# Side-chain swaps in a nanobody against Helicobacter DNA-deoxyinosine glycosylase

The surface covered by the starting nanobody centred on a largely hydrophobic helical stretch of Helicobacter DNA-deoxyinosine glycosylase, bordered by a strand, loops and polar side chains. All structures and binding effects described here were predicted by computation, not measured.

Target sequence, possibly a single domain: MLLHPFAPSTIDRDSKVLILGSFPSVASREMGFYYAHPQNRFWKVLGALFDDEAIYLKSTKPSEEQYRQHITAQKAFLQSHSIVLWDIVQACEIQGSSDSSLKNIAFNDIFALLHISKICAIFLNGTKATTLFQQYCKNLAFPLKIQACLHYKILTPTQSLALKFTREIRIFSLPSTSPANAKYSLDSLIDSWCILLDFCG

Starting nanobody: QVKLQESGGGLVQPGGSLRLSCASSVPVSSLNFVGWYRQAPGKQRELVAGIFSTGGTIYADSVKGRFTISRDDAKNTVFLQMNSLTTEDTAVYYCNALIGYTPPYPDYWGQGTQVTVSS

The two are predicted to dock like this:
Amino acid sequence: MLLHPFAPSTIDRDSKVLILGSFPSVASREMGFYYAHPQNRFWKVLGALFDDEAIYLKSTKPSEEQYRQHITAQKAFLQSHSIVLWDIVQACEIQGSSDSSLKNIAFNDIFALLHISKICAIFLNGTKATTLFQQYCKNLAFPLKIQACLHYKILTPTQSLALKFTREIRIFSLPSTSPANAKYSLDSLIDSWCILLDFCG
Amino acid sequence: QVKLQESGGGLVQPGGSLRLSCASSVPVSSLNFVGWYRQAPGKQRELVAGIFSTGGTIYADSVKGRFTISRDDAKNTVFLQMNSLTTEDTAVYYCNALIGYTPPYPDYWGQGTQVTVSS
């Protein structure tokens, strides 16, 4: 049984965007911050979108000092752009970093996070995160419909989340930034993830 | 019908410590989230620290490393240990609790406890 090792990355009253994965990779758990695997393209995608070269690793074998420097920049980046990172899974059994091996899942309380914040947009990083979030919402009697668009998917609850949180909450599924998603190049990920810019001010 | 009662506030010198308590009329283990908020004069109320039912905690950057939130299920109480206090920590501190997974999500608030950091 593994427990999710992190709190949400940074939160304040002005946080607007939540990005959710399924469960952190082995590298992320070892380094103590999100998307730390050198081949994960998450930070490269965000770096390209926001023109910030300090947040992504340029080495496939980074030193511990390089990780710490990038983690510091990544935390500052998230705060400056009103972005919160978390994952859907609180506790599970997992083999390595494979999302497909997730078993015996307990969820983080995403709706409690939405209630205490001003988050108005959720971006699901990959298909497994999307499936898990659908299950989480279904368990709370808010099943989601999916509408596929050219670059992303839109998830729409059958009841308005505005009635629950006194604001509209937009939900998108994006292609996974994991290196396992060989279907997507860095450039095609950037094309899909650019919708994020509409919500980060 | 959740009632929350804060205690432990007071006057303290810079560098000092205080421990705030939030006693709950219901088991704290049944609460989805318990948060400590503060409001300084002329400022908006802000989240300081919070604890989820699963035990996960969050902290405002301004208090990280100095403040610790904890939960004691046997005492039905959530604590905020505040160390290395500065004058900028002067505020009324409020306990907040959420209960229920299905909306509307009722918020429950205590009446607040004053913390004053002054030499």

Residues are numbered sequentially along each chain, not by an antibody scheme. The central stretch included the target's Phe111, Ala112, Leu113, His115 and Ile116, with Trp86 and Asp109 nearby. Each step was made from and compared with the working design, the best found up to then.

## 1. Position 52 in CDR2

Swapping the binder's phenylalanine 52 to serine ranked far lower. The ring had rested against the target's Trp86, Ala112 and Leu113, and the variant could not be placed reliably. A small polar side chain probably left this hydrophobic patch uncovered.

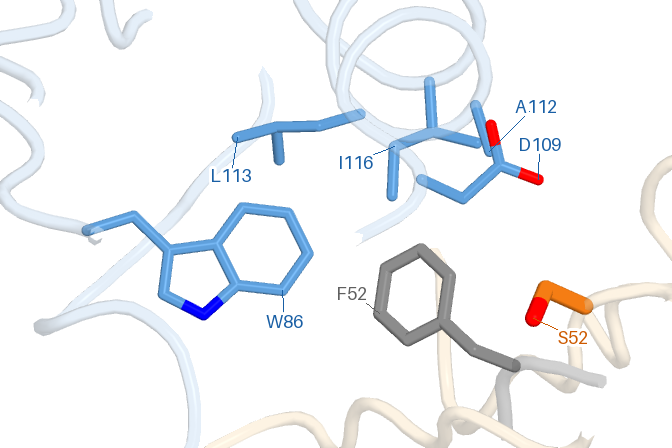
Phenylalanine 52 (old, gray) to serine (new, orange), with target Trp86, Ala112 and Leu113 in blue. Only one of the repeated predictions is pictured each time, with dashes for its possible hydrogen bonds; some don't hold up in repeat predictions, and the text doesn't count them.

## 2. Position 33 in CDR1

The calculation strongly disfavored phenylalanine 33 to leucine. Phenylalanine had leaned on the target's Ile116, whereas leucine yielded no dependable complex. Both are hydrophobic, so the ring's reach or flat shape may have mattered.

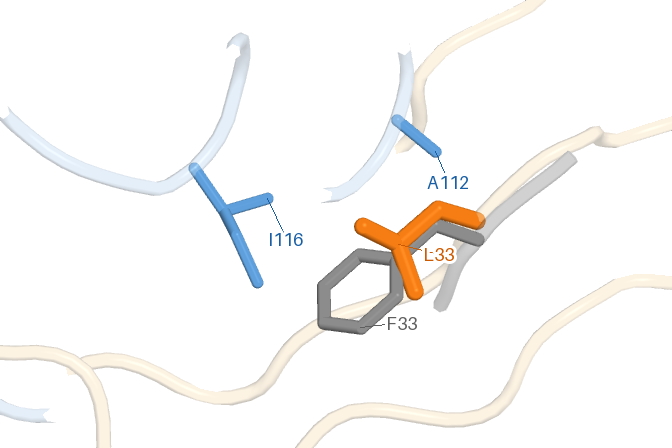
Phenylalanine 33 to leucine, beside target Ala112 and Ile116.

## 3. Position 52 in CDR2

With phenylalanine 52 to tyrosine, the nanobody was expected to be a weaker binder. It docked differently: the ring left the target's Trp86, Ala112 and Leu113 for Ile11, Asp12 and Arg13, and hydrogen-bonded to the Ile116 backbone. The original patch may have offered the hydroxyl neither room nor a partner.

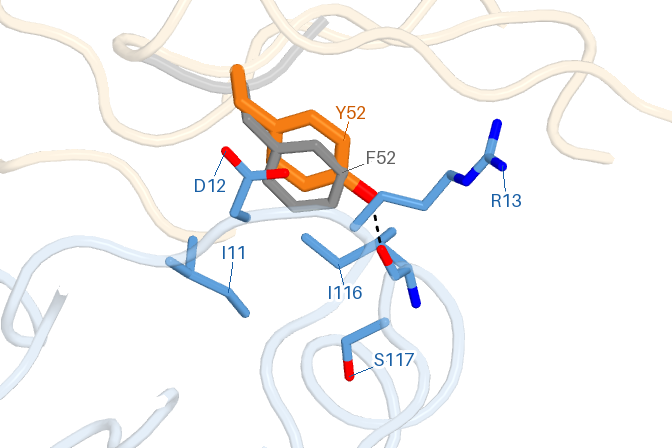
Phenylalanine 52 to tyrosine near target Ile11, Asp12, Arg13 and Ile116, with the old binder overlaid on the new pose.

## 4. Positions 52, 101, 103 and 105

Together, phenylalanine 52 to leucine, tyrosine 101 to aspartate, proline 103 to valine and tyrosine 105 to leucine ranked far lower. Besides the contacts at 52, the old CDR3 residues had met the target's Leu140 (from 101), Lys164 (from 103), and Phe111 and His115 (from 105). No reliable arrangement emerged. Losing so much aromatic surface was a plausible cause, though this step singled out no swap.

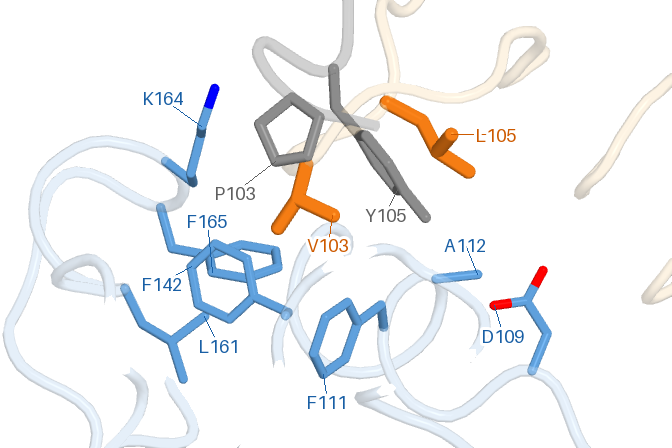
Proline 103 to valine and tyrosine 105 to leucine, near target Phe111, Lys164 and Phe165.

## 5. Positions 101, 103, 105 and 107

The combination of tyrosine 101 to glutamate, proline 103 to glycine, tyrosine 105 to leucine and aspartate 107 to threonine was disfavored. In an altered pose, CDR3 gave up its contacts from these positions to the target's Leu140, Lys164, Phe111 and His115. Gly103 merely grazed the target's His4 and Pro5, and the other new residues found no lasting partner, suggesting that the loop had lost its anchorage.

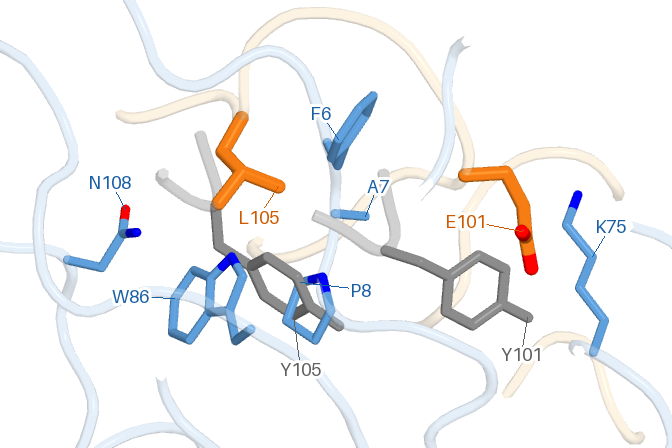
Tyrosine 105 to leucine and tyrosine 101 to glutamate, with target Phe6, Pro8 and Trp86 and the old binder overlaid on the new pose.

## 6. Position 98 in CDR3

Leucine 98 to tyrosine was expected to give a much weaker binder. Leucine had sat against the target's His115, and the variant's placement was uncertain. The longer, rigid ring may have crowded the helix.

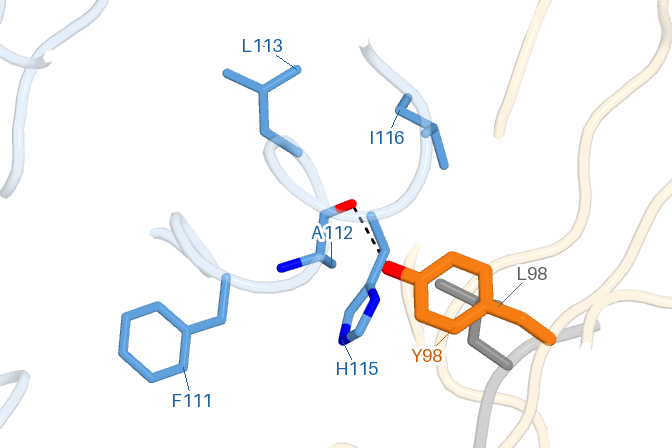
Leucine 98 to tyrosine, beside target Ala112, His115 and Ile116.

## 7. Position 56 in CDR2

Glycine 56 to serine ranked higher and entered the working design. Glycine had made no persistent contact, and serine only brushed the target's Asn108. In CDR3, however, Pro103, Pro104 and Tyr105 gained contacts with the target's Phe111, Lys164 and Ala112, respectively. The benefit may have been indirect, perhaps through a less flexible CDR2.

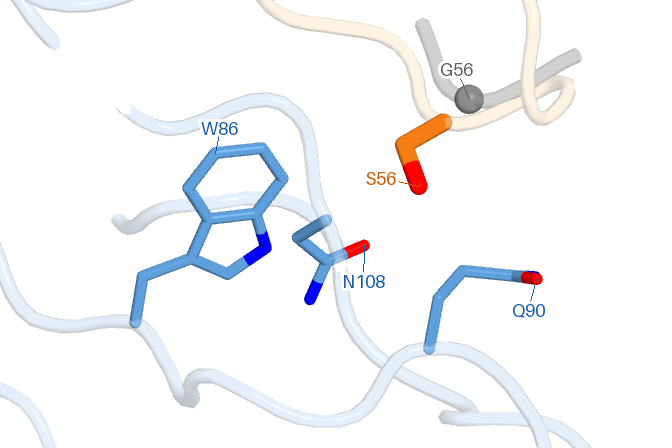
Glycine 56 to serine, near target Trp86, Gln90 and Asn108.

## 8. Position 52 in CDR2

On its own, phenylalanine 52 to leucine was strongly disfavored. No trustworthy complex replaced the one in which the ring covered the target's Trp86, Ala112 and Leu113. Alongside the serine and tyrosine results, this suggested a need for a side chain both aromatic and fully nonpolar.

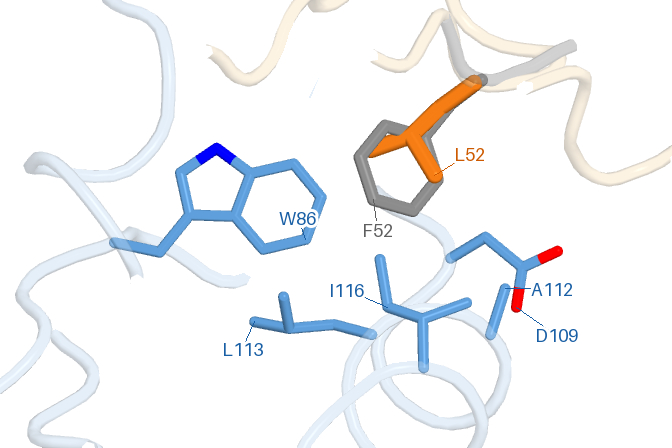
Phenylalanine 52 to leucine near target Trp86, Ala112 and Leu113, with the variant overlaid on the earlier pose.

## 9. Positions 32, 98, 100 and 104

A variant carrying asparagine 32 to serine, leucine 98 to lysine, glycine 100 to phenylalanine and proline 104 to serine ranked far lower. Asn32 had hydrogen-bonded to the target's Asp109, Leu98 had met His115, and Pro104 had met Lys164, while Gly100 had no regular partner. Without a credible model of the complex, lost contacts, added charge and added bulk could not be told apart as causes.

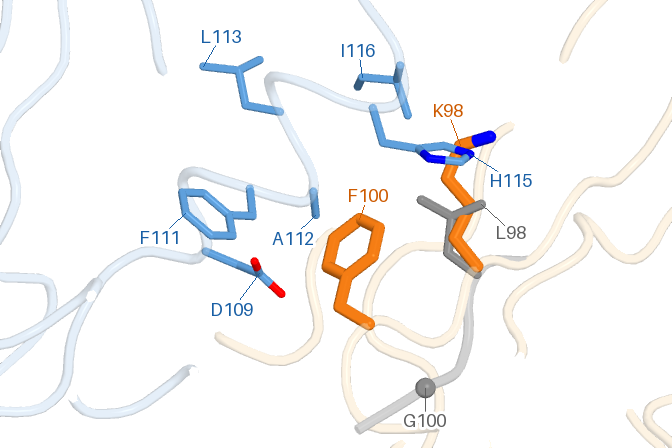
Glycine 100 to phenylalanine and leucine 98 to lysine near target Phe111, Ala112 and His115, with the variant overlaid on the earlier pose.

## 10. Position 54 in CDR2

The calculation favored threonine 54 to glycine, which was carried forward. Threonine had pressed against the target's Gln90, whereas glycine scarcely reached it. The contacts did not explain the gain, although glycine might have eased the loop's turn.

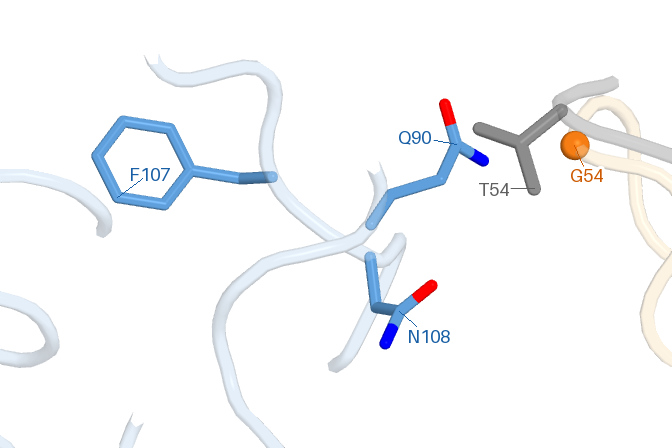
Threonine 54 to glycine, near target Gln90 and Asn108.

## 11. Position 105 in CDR3

Tyrosine 105 to phenylalanine ranked lower. The ring stayed against the target's Phe111 and Ala112 and added His115, while the binder's Thr102 reached the target's Phe142. The hydrogen bond to the target's Asp109 disappeared with the hydroxyl, however, and in this version of the loop that loss apparently outweighed the additions.

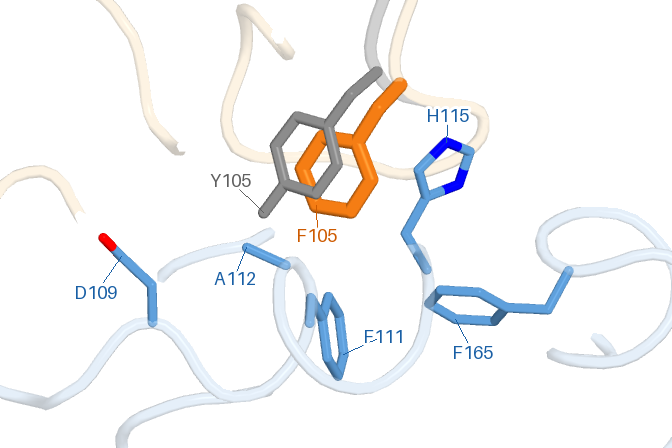
Tyrosine 105 to phenylalanine, near target Asp109, Phe111, Ala112 and His115.

## 12. Positions 100, 102, 103 and 107

Glycine 100 to isoleucine, threonine 102 to arginine, proline 103 to glycine and aspartate 107 to glutamate together gave a design expected to be a stronger binder. All were kept.

Where glycine had made no sustained contact, Ile100 lay against the target's Phe111, Ala112 and Leu140. Arg102 retained threonine's contact with Leu140, added Ala141 and hydrogen-bonded to the Asn139 backbone. Gly103 traded proline's contacts with the target's Phe111, Phe142 and Phe165 for a backbone hydrogen bond to Lys164. The longer Glu107 formed a hydrogen bond to the target's His115 that aspartate had lacked.

Elsewhere, the binder's Tyr105 lost its links to Asp109 and Ala112, but its Ser53 gained hydrogen bonds to Asp109 and its Asn32 added close contact there. The improvement belonged to the set as a whole.

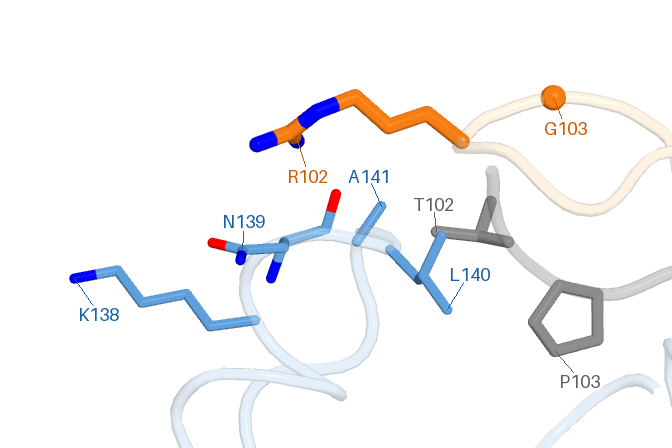
Proline 103 to glycine and threonine 102 to arginine near target Asn139, Leu140 and Ala141, with the old binder overlaid on the new pose.

## 13. Position 99 in CDR3

Isoleucine 99 to leucine ranked about level and was not adopted. Neither side chain consistently engaged the target, which may explain the indifference, although the binder's Phe52 lost contact with the target's Ile116.

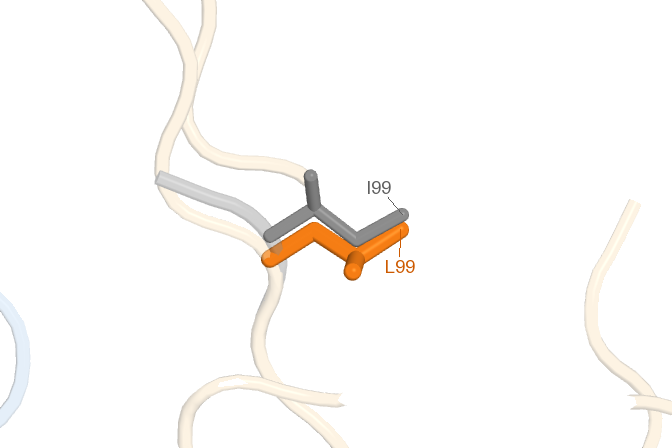
Isoleucine 99 to leucine, with no target residue near enough to show.

## 14. Positions 53, 98, 104 and 105

Serine 53 to lysine, leucine 98 to lysine, proline 104 to isoleucine and tyrosine 105 to histidine were, as a group, strongly disfavored. Ser53 had hydrogen-bonded to the target's Gln90 and Asp109, and Leu98 had covered Ala112 and His115. Pro104 had skimmed Lys164, and Tyr105 had rested against Phe111, Lys164 and Phe165. The variant found no convincing placement, possibly because bulky lysines disrupted both the polar and hydrophobic contacts.

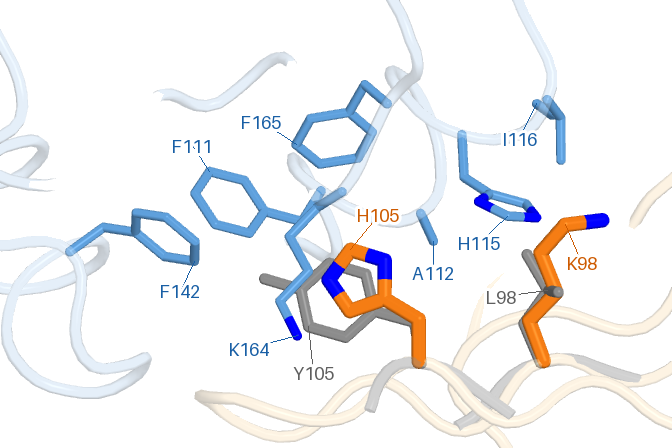
Tyrosine 105 to histidine and leucine 98 to lysine near target Phe111, His115 and Phe165, with the variant overlaid on the earlier pose.

## 15. Positions 54, 56, 57 and 100

Combining glycine 54 to alanine, serine 56 to histidine, threonine 57 to leucine and isoleucine 100 to leucine ranked lower. Ala54 met the target's Gln90 more fully. His56 kept the hydrogen bond that serine by now made to the target's Phe6 backbone, added one to Asn108, and spread over His4, Phe6, Ala7 and Trp86. Position 57 remained marginal. Meanwhile, position 100 lost the target's Leu140 and the binder's Phe52 lost Ile116, so gains at the rim may have come at the centre's expense.

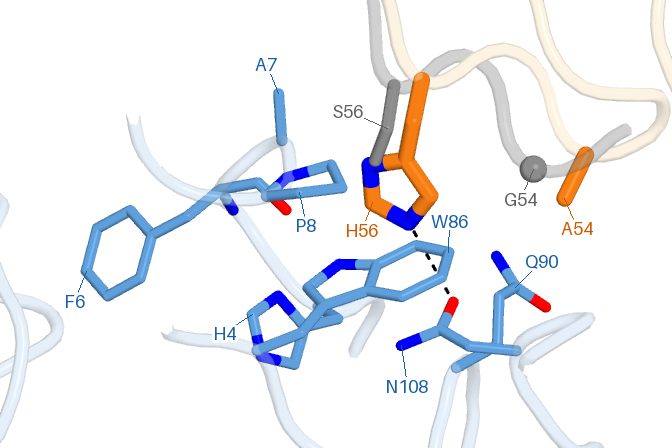
Serine 56 to histidine and glycine 54 to alanine, near target His4, Phe6, Trp86, Gln90 and Asn108.

## The resulting design

The best design came from step 12 and carried Gly54, Ser56, Ile100, Arg102, Gly103 and Glu107. It ranked far higher than the start, and its interface was predicted with confidence.

Final nanobody: QVKLQESGGGLVQPGGSLRLSCASSVPVSSLNFVGWYRQAPGKQRELVAGIFSGGSTIYADSVKGRFTISRDDAKNTVFLQMNSLTTEDTAVYYCNALIIYRGPYPEYWGQGTQVTVSS

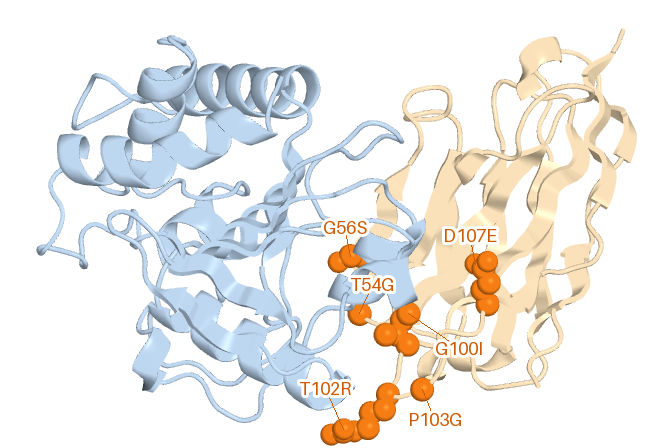
The final complex, with the target pale blue, the binder pale orange and side chains differing from the start as orange spheres.

## What the predictions favored

At the centre, the predictions favored phenylalanine at binder position 52, over the target's Trp86, Ala112 and Leu113, and at 33, against Ile116. Leucine suited 98, beside His115, and tyrosine suited 105, finally against Phe111, Lys164 and Phe165. Ile100 bridged the target's Phe111 and Leu140, and was favored together with Arg102, Gly103 and Glu107, which supplied hydrogen bonds.

Around this core, they favored glycine at 54 and serine at 56. The binder's Asn32 and Ser53 bonded to the target's Asp109, its Ile58 covered Pro8 and Ile11, and its framework Glu46 formed a salt bridge with Arg13, though none was tested alone.

The swaps to avoid, by these predictions, were serine, leucine or tyrosine at 52, leucine at 33, tyrosine at 98 and, in the loop where it was tested, phenylalanine at 105. Combinations that removed both CDR3 tyrosines, placed lysine at 98 or enlarged CDR2 were also disfavored.